# Recognition of a helix-turn-helix protein by an antibody Fv

The target is a small helix-turn-helix protein. Its site spans helical surfaces and adjoining loops, mixing nonpolar and charged side chains.

Target sequence: MTSKELIKTLMTEHDITNAEMAKTLGITQAALWDRLNPKKSDNTTVAKLGDMLSVMGYKIMVVPDETPIPEGGYEVGQTDMVG

Starting Fv: VH: EVQLVESGGGLVQPGGSLRLSCAASGFTFSNSDMNWVRQAPGKGLEWVGEIFSKKDSYTTHYAESVKGRFTISRDDSKNSLYLQMNSLKTEDTAVYYCARLGPADSEEDDEDANLSPWGQGTTVTVSS VL: DIVMTQTPLSLSVTPGQPASISCKSSQSVEYAKGFAYLNWVLQKPGQSPQRLIYEGSDRDSGVPDRFSGSGSGTDFTLKISRVEAEDVGVYYCMQLYSDDTFGQGTKLEIK

This is the structural model for those sequences.
Amino acid sequence: MTSKELIKTLMTEHDITNAEMAKTLGITQAALWDRLNPKKSDNTTVAKLGDMLSVMGYKIMVVPDETPIPEGGYEVGQTDMVG
Amino acid sequence: EVQLVESGGGLVQPGGSLRLSCAASGFTFSNSDMNWVRQAPGKGLEWVGEIFSKKDSYTTHYAESVKGRFTISRDDSKNSLYLQMNSLKTEDTAVYYCARLGPADSEEDDEDANLSPWGQGTTVTVSS
Amino acid sequence: DIVMTQTPLSLSVTPGQPASISCKSSQSVEYAKGFAYLNWVLQKPGQSPQRLIYEGSDRDSGVPDRFSGSGSGTDFTLKISRVEAEDVGVYYCMQLYSDDTFGQGTKLEIK
């Protein structure tokens, strides 16, 4: 699952609008539009991903690869490395 | 004043080449994704292609009708967008607009990030 | 490519009456709730195109409040509550979700 796919999934599940996300992050709607633009590569920084996830009550954890995904947790995709 | 000014249009024979230019002013060009859109005489708008800003590695995308024949490039130091058109066909006859269709990538300091300027267009006529 | 289908292709409206233009996409152009990669563009006679509505429903600066955009997913509507003479032109919806595409256009004329 890519970072953008995860954010799309969570915003849909939590009924979060563009305006609500942008306001909470303290950025413009235009900036959020570009950040989440589906035409662009998924190169979201860890800081930006963490900020958006925290709006929805999620956090990023770094765990050993063998660690089971917790109930209600998600695994973000990787490019040939352990996440 | 926000401005986009196209130039380089003209009459060209089928199979020929032409290079269009677009000069930008009044907004931050370097963080903008830029587009070419064309309009054949009496027809609707047709997207030609897009070039992303440096942040997105200047990635380009093209409409299927122009792939392999047209190349979009930019020069951020000159605030300029270009369209190289090769192997031109009569169906390429149109007014060509440069435009910013989506917002720029600006998180805090670009008041112009949401502007969507269009140029006045430059006419390309492909006929023998 | 996402195909954008506008209906009607032509409108003839008496001044002061409402107008409504439908835009349907072959795939969802809504990334999330309130996130539609969809604009409405007007080309007045003899002029370059200009954006009226972005994100499906947000008016550009200087666009009168008689213009409103609505919709979600694949179905979007532009409404003009009271058509005026300066509203004449061709209206396009366009998506920016994947390889930008325009609808066919809807020509608005005064009856």

All structures and binding outcomes here come from computation, not measurement. Numbering is sequential along each chain rather than following an antibody convention. Each step modifies the current lead, initially the starting Fv.

## Step 1: Heavy-chain E50D + light-chain Y97H

Heavy-chain E50 forms a salt bridge with target K39, and light-chain Y97 rests against target P38. Together, the substitutions reduce predicted binding. The complex cannot be modelled reliably; a shorter acid or a more polar ring could be responsible.

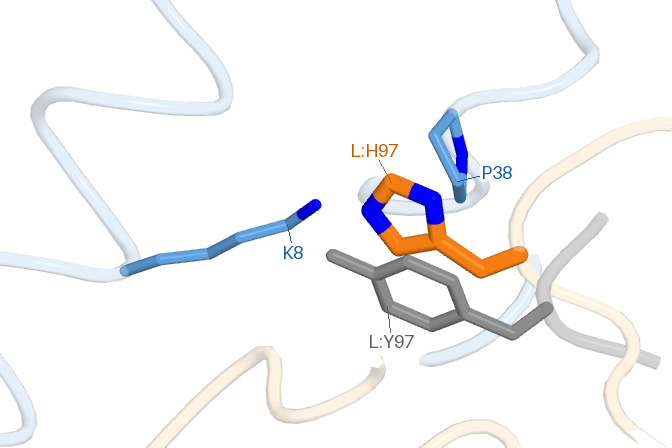
Light-chain Y97H, with the old side chain in gray, the new one in orange, and target K8 and P38 in blue. Dashes in these pictures mark polar contacts in a single prediction; the text follows the consensus of the predictions, so the two can differ.

## Step 2: Light-chain Y54E

Framework residue Y54 has no consistent contact with the target. Predicted binding is essentially unchanged. Glutamate makes none either, which probably explains the tolerance.

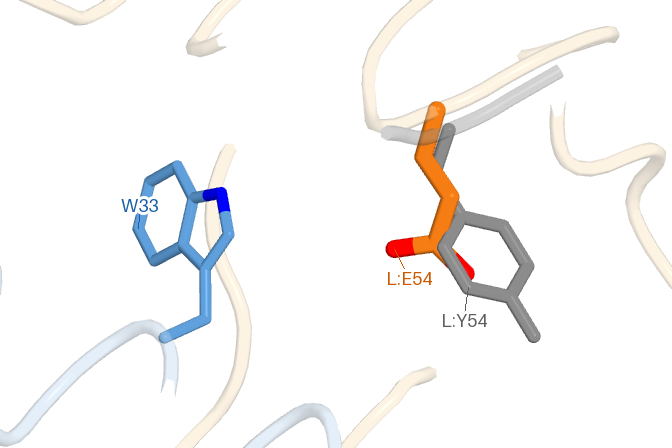
Light-chain Y54E with target W33.

## Step 3: Heavy-chain P103S

P103, in CDR-H3, lies against target A30 and W33. Serine leaves predicted binding about the same. It touches both residues too, suggesting that the proline ring is dispensable.

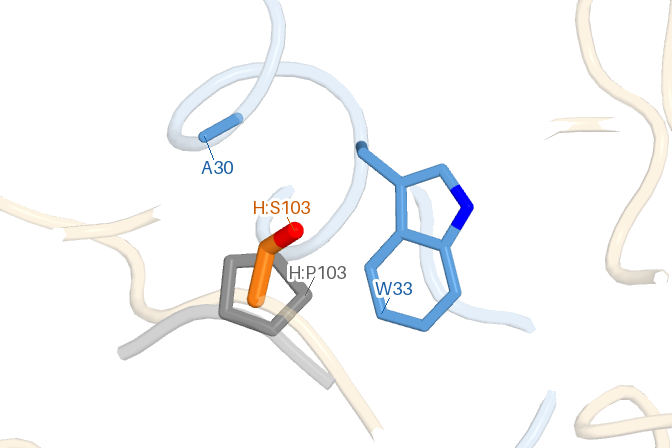
Heavy-chain P103S with target A30 and W33.

## Step 4: Heavy-chain S106H

S106, in the same loop, only grazes target A31. The variant is a comparable predicted binder. Histidine remains just as peripheral, so its added bulk apparently goes unused.

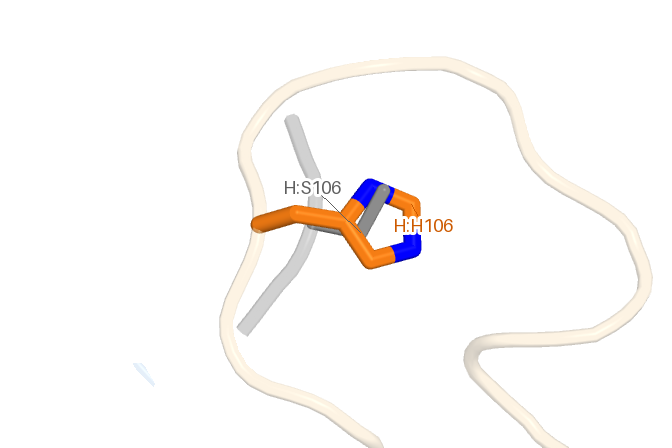
Heavy-chain S106H, with no target residue near enough to draw.

## Step 5: Light-chain Y97F

This substitution removes the hydroxyl from the CDR-L3 ring that meets target P38. Predicted binding is effectively unchanged. Phenylalanine preserves the contact, implying that the hydroxyl adds little. The starting Fv remains the current lead.

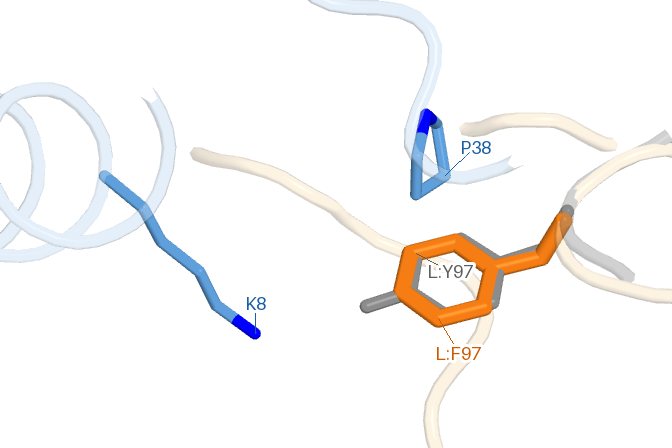
Light-chain Y97F with target K8 and P38.

## Step 6: Heavy-chain P103L + light-chain K33P

Heavy-chain P103 contacts target A30 and W33, while light-chain K33, in CDR-L1, forms a salt bridge with target D15. The pair is predicted to improve binding and enters the current lead.

Leucine keeps the same partners, and the new proline meets target T12. The D15 bridge disappears, as do a bridge from heavy-chain E107 to target K48 and a hydrogen bond from light-chain Y37 to the target L36 backbone. Better nonpolar packing or a stiffer CDR-L1 may outweigh these losses, but neither substitution can be credited alone.

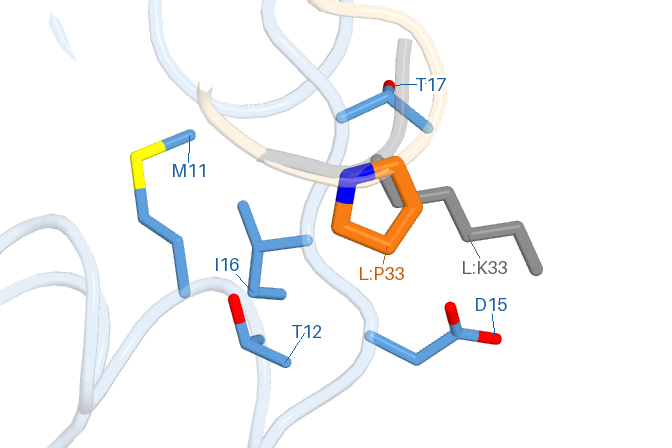
Light-chain K33P with target M11, T12, D15, I16 and T17.

## Step 7: Heavy-chain D33W + light-chain Y97W

Heavy-chain D33, in CDR-H1, pairs with target K40 while lying near the like-charged target D34. Light-chain Y97 contacts target P38. Predicted binding is greatly reduced, and no dependable bound structure emerges. Loss of the salt bridge or crowding by either tryptophan is plausible.

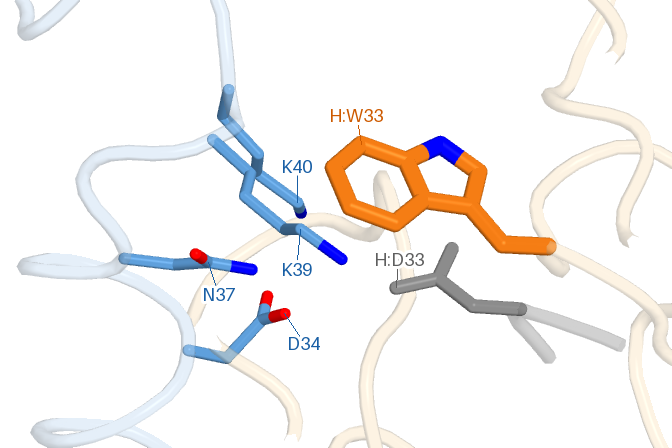
Heavy-chain D33W with target D34, N37, K39 and K40.

## Step 8: Light-chain P33Y

In the current lead, P33 sits against target T12. Tyrosine makes a poorer predicted binder. It reaches target M11, I16 and T17, and nearby light-chain residues gain contacts, but light-chain L96 parts from target W33. That separation, or the loss of proline's backbone restraint, may cost more than the new contacts return.

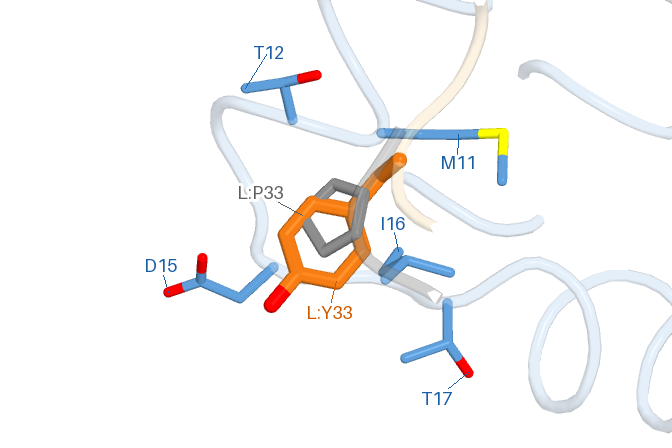
Light-chain P33Y with target M11, T12, D15, I16 and T17.

## Step 9: Light-chain A32H

The small CDR-L1 residue A32 touches target M11. Histidine is predicted to impair binding severely. With no trustworthy model of the complex, its contacts are unknown, though an imidazole ring may simply not fit where a methyl group does.

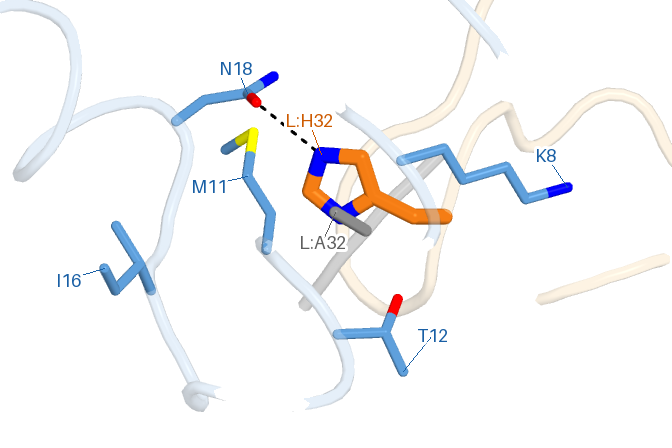
Light-chain A32H with target K8, M11, T12, I16 and N18.

## Step 10: Light-chain Y31L

Y31, also in CDR-L1, hydrogen-bonds to the target backbone at K4 and K8 and lies against K8 and L36. Predicted binding is reduced. Leucine still touches K8 and L36 but lacks a hydroxyl, so the missing hydrogen bonds are a likely cause.

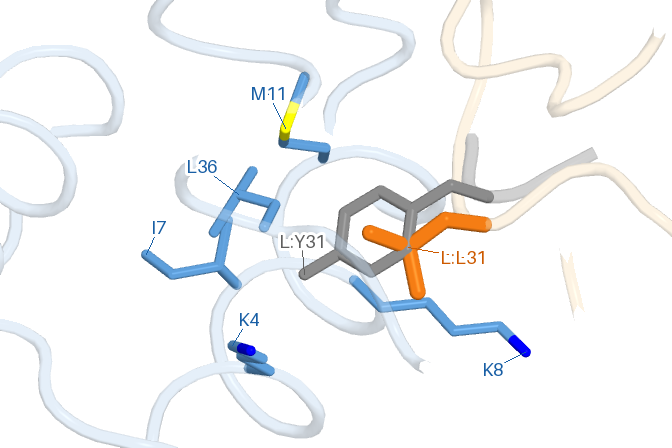
Light-chain Y31L with target K4, I7, K8, M11 and L36.

## Step 11: Heavy-chain L103R

L103 occupies the surface formed by target A30 and W33. The arginine variant is a poorer predicted binder. Its partners are the same, so contacts alone do not explain the result. A charged group may be ill suited to this largely nonpolar patch.

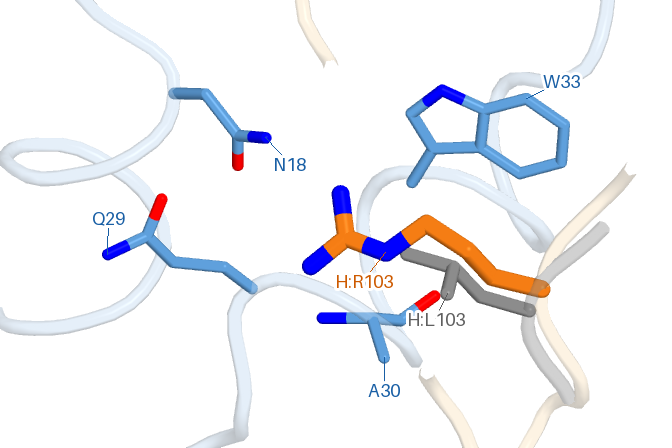
Heavy-chain L103R with target N18, Q29, A30 and W33.

## Step 12: Heavy-chain L103P + N114F

Both positions lie in CDR-H3, where L103 contacts target A30 and W33 and N114 only brushes A30. The combination is predicted to impair binding, leaving the step 6 design as the current lead.

Proline retains both partners, phenylalanine settles against A30, and the heavy-chain E107 and light-chain Y37 interactions lost in step 6 return. These gains do not account for the decline, and either substitution could be responsible.

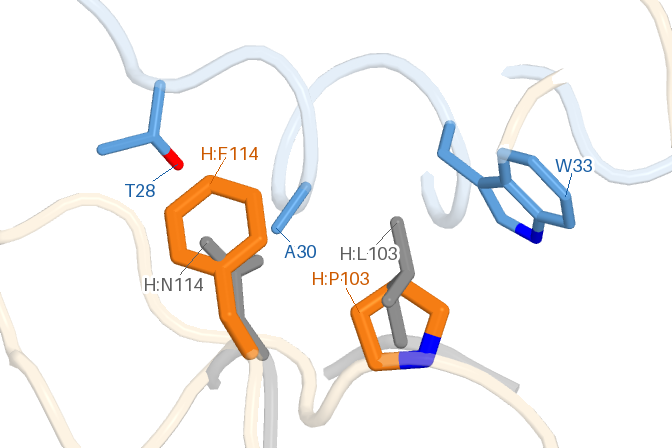
Heavy-chain L103P + N114F with target T28, A30 and W33.

## Step 13: Light-chain F35L

F35, in CDR-L1, nestles among target M11, N18, L32, W33 and L36. Predicted binding is improved, and this variant becomes the current lead.

Leucine keeps only N18, W33 and L36, but light-chain P33 now reaches target M11 and I16, and heavy-chain E107 regains its bridge to target K48. The smaller hydrophobic side chain may let the surrounding loop sit closer to the target.

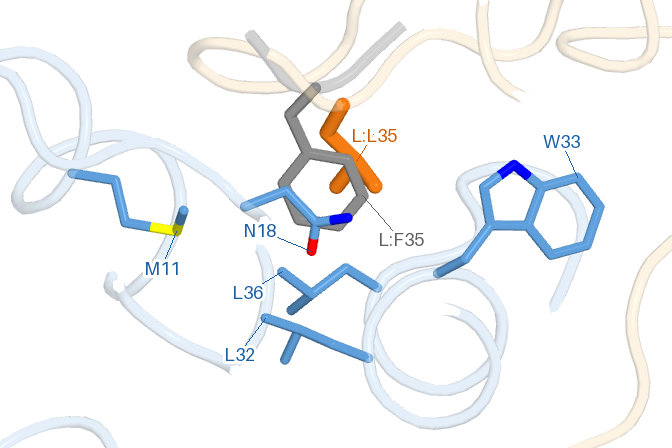
Light-chain F35L with target M11, N18, L32, W33 and L36.

## Step 14: Light-chain Y31L

In the new background, Y31 contacts target K8, L36 and P38. It also hydrogen-bonds to the target K4 backbone and, through its own backbone, to K8. Leucine again reduces predicted binding. Only the packing with K8 and L36 survives, suggesting that tyrosine's reach and hydrogen bonding matter beyond simple hydrophobic contact.

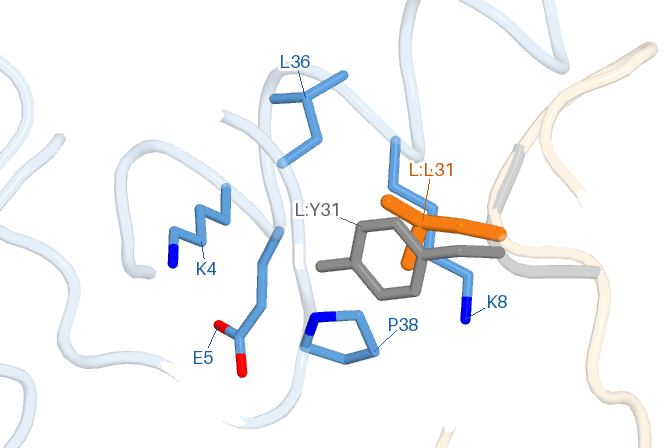
Light-chain Y31L with target K4, E5, K8, L36 and P38.

## Step 15: Heavy-chain N114Y

N114 still makes only glancing contact with target A30. Tyrosine gives a better predicted binder and joins the current lead.

It rests against target T28 and A30 and hydrogen-bonds to the backbone of Q29 and A30, while light-chain E55 gains a hydrogen bond to target Q29. Backbone groups near the start of a helix often lack partners, which may suit the hydroxyl. The phenylalanine of step 12 lacks this group, but other differences between those designs prevent a clean comparison.

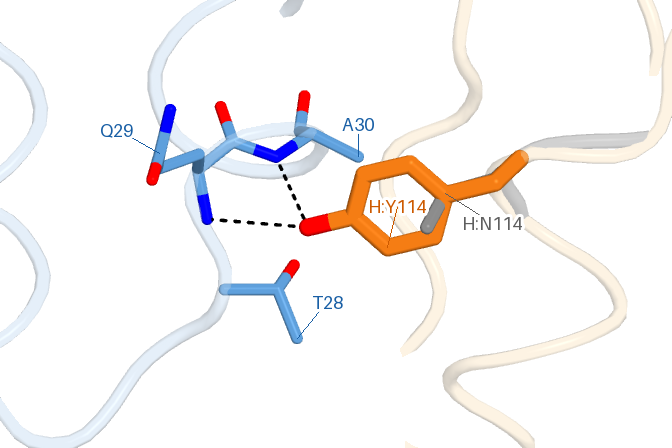
Heavy-chain N114Y with target T28, Q29 and A30.

## Step 16: Heavy-chain A104V

A104, in CDR-H3, skims target A30, A31 and D34. Predicted binding is about unchanged, and the current lead keeps alanine. Valine's contacts are equally marginal, and a new hydrogen bond from the heavy-chain D105 backbone to target D34 brings no evident benefit.

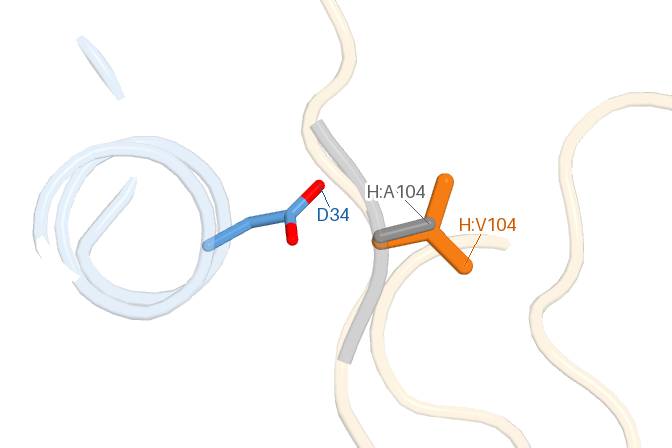
Heavy-chain A104V with target D34.

## What the predictions favor

The best design is that of step 15, carrying heavy-chain P103L + N114Y and light-chain K33P + F35L. It is a far better predicted binder than the starting Fv, and its interface is modelled with confidence.

Final Fv: VH: EVQLVESGGGLVQPGGSLRLSCAASGFTFSNSDMNWVRQAPGKGLEWVGEIFSKKDSYTTHYAESVKGRFTISRDDSKNSLYLQMNSLKTEDTAVYYCARLGLADSEEDDEDAYLSPWGQGTTVTVSS VL: DIVMTQTPLSLSVTPGQPASISCKSSQSVEYAPGLAYLNWVLQKPGQSPQRLIYEGSDRDSGVPDRFSGSGSGTDFTLKISRVEAEDVGVYYCMQLYSDDTFGQGTKLEIK

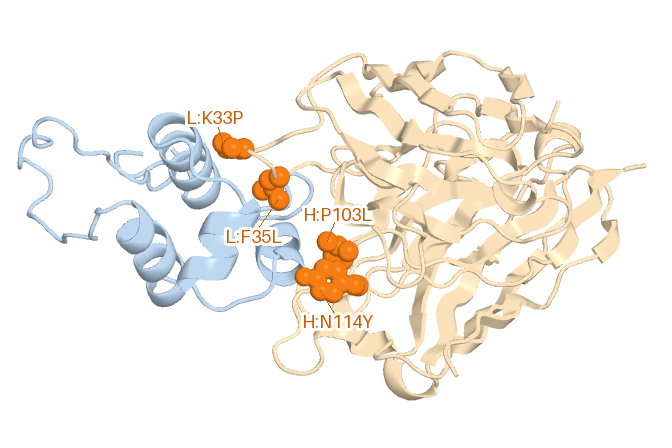
The final complex, with the target in pale blue, the Fv in pale orange, and side chains that differ from the start as orange spheres.

The interface centers on target W33, which is surrounded by light-chain L35, Y37, E55 and L96 and heavy-chain L103. The predictions favor leucine over arginine at heavy-chain 103, and tyrosine at heavy-chain 114, where it combines packing with hydrogen bonds to the target backbone.

In light-chain CDR-L1, fit appears to matter more than bulk. The favored residues are tyrosine at 31 against target K4 and K8, a small alanine at 32 against target M11, a rigid proline at 33, and leucine rather than phenylalanine at 35. At light-chain 97, either tyrosine or phenylalanine suits target P38.

The target's loop lysines meet acidic partners: K39 pairs with heavy-chain E50 and light-chain D100, and K40 with heavy-chain D33 and D56. These acids seem worth retaining, although no step tests one alone. Beyond that, the predictions argue against large rings at light-chain 32 and 33, and against exchanging light-chain Y31 for a purely aliphatic side chain such as leucine.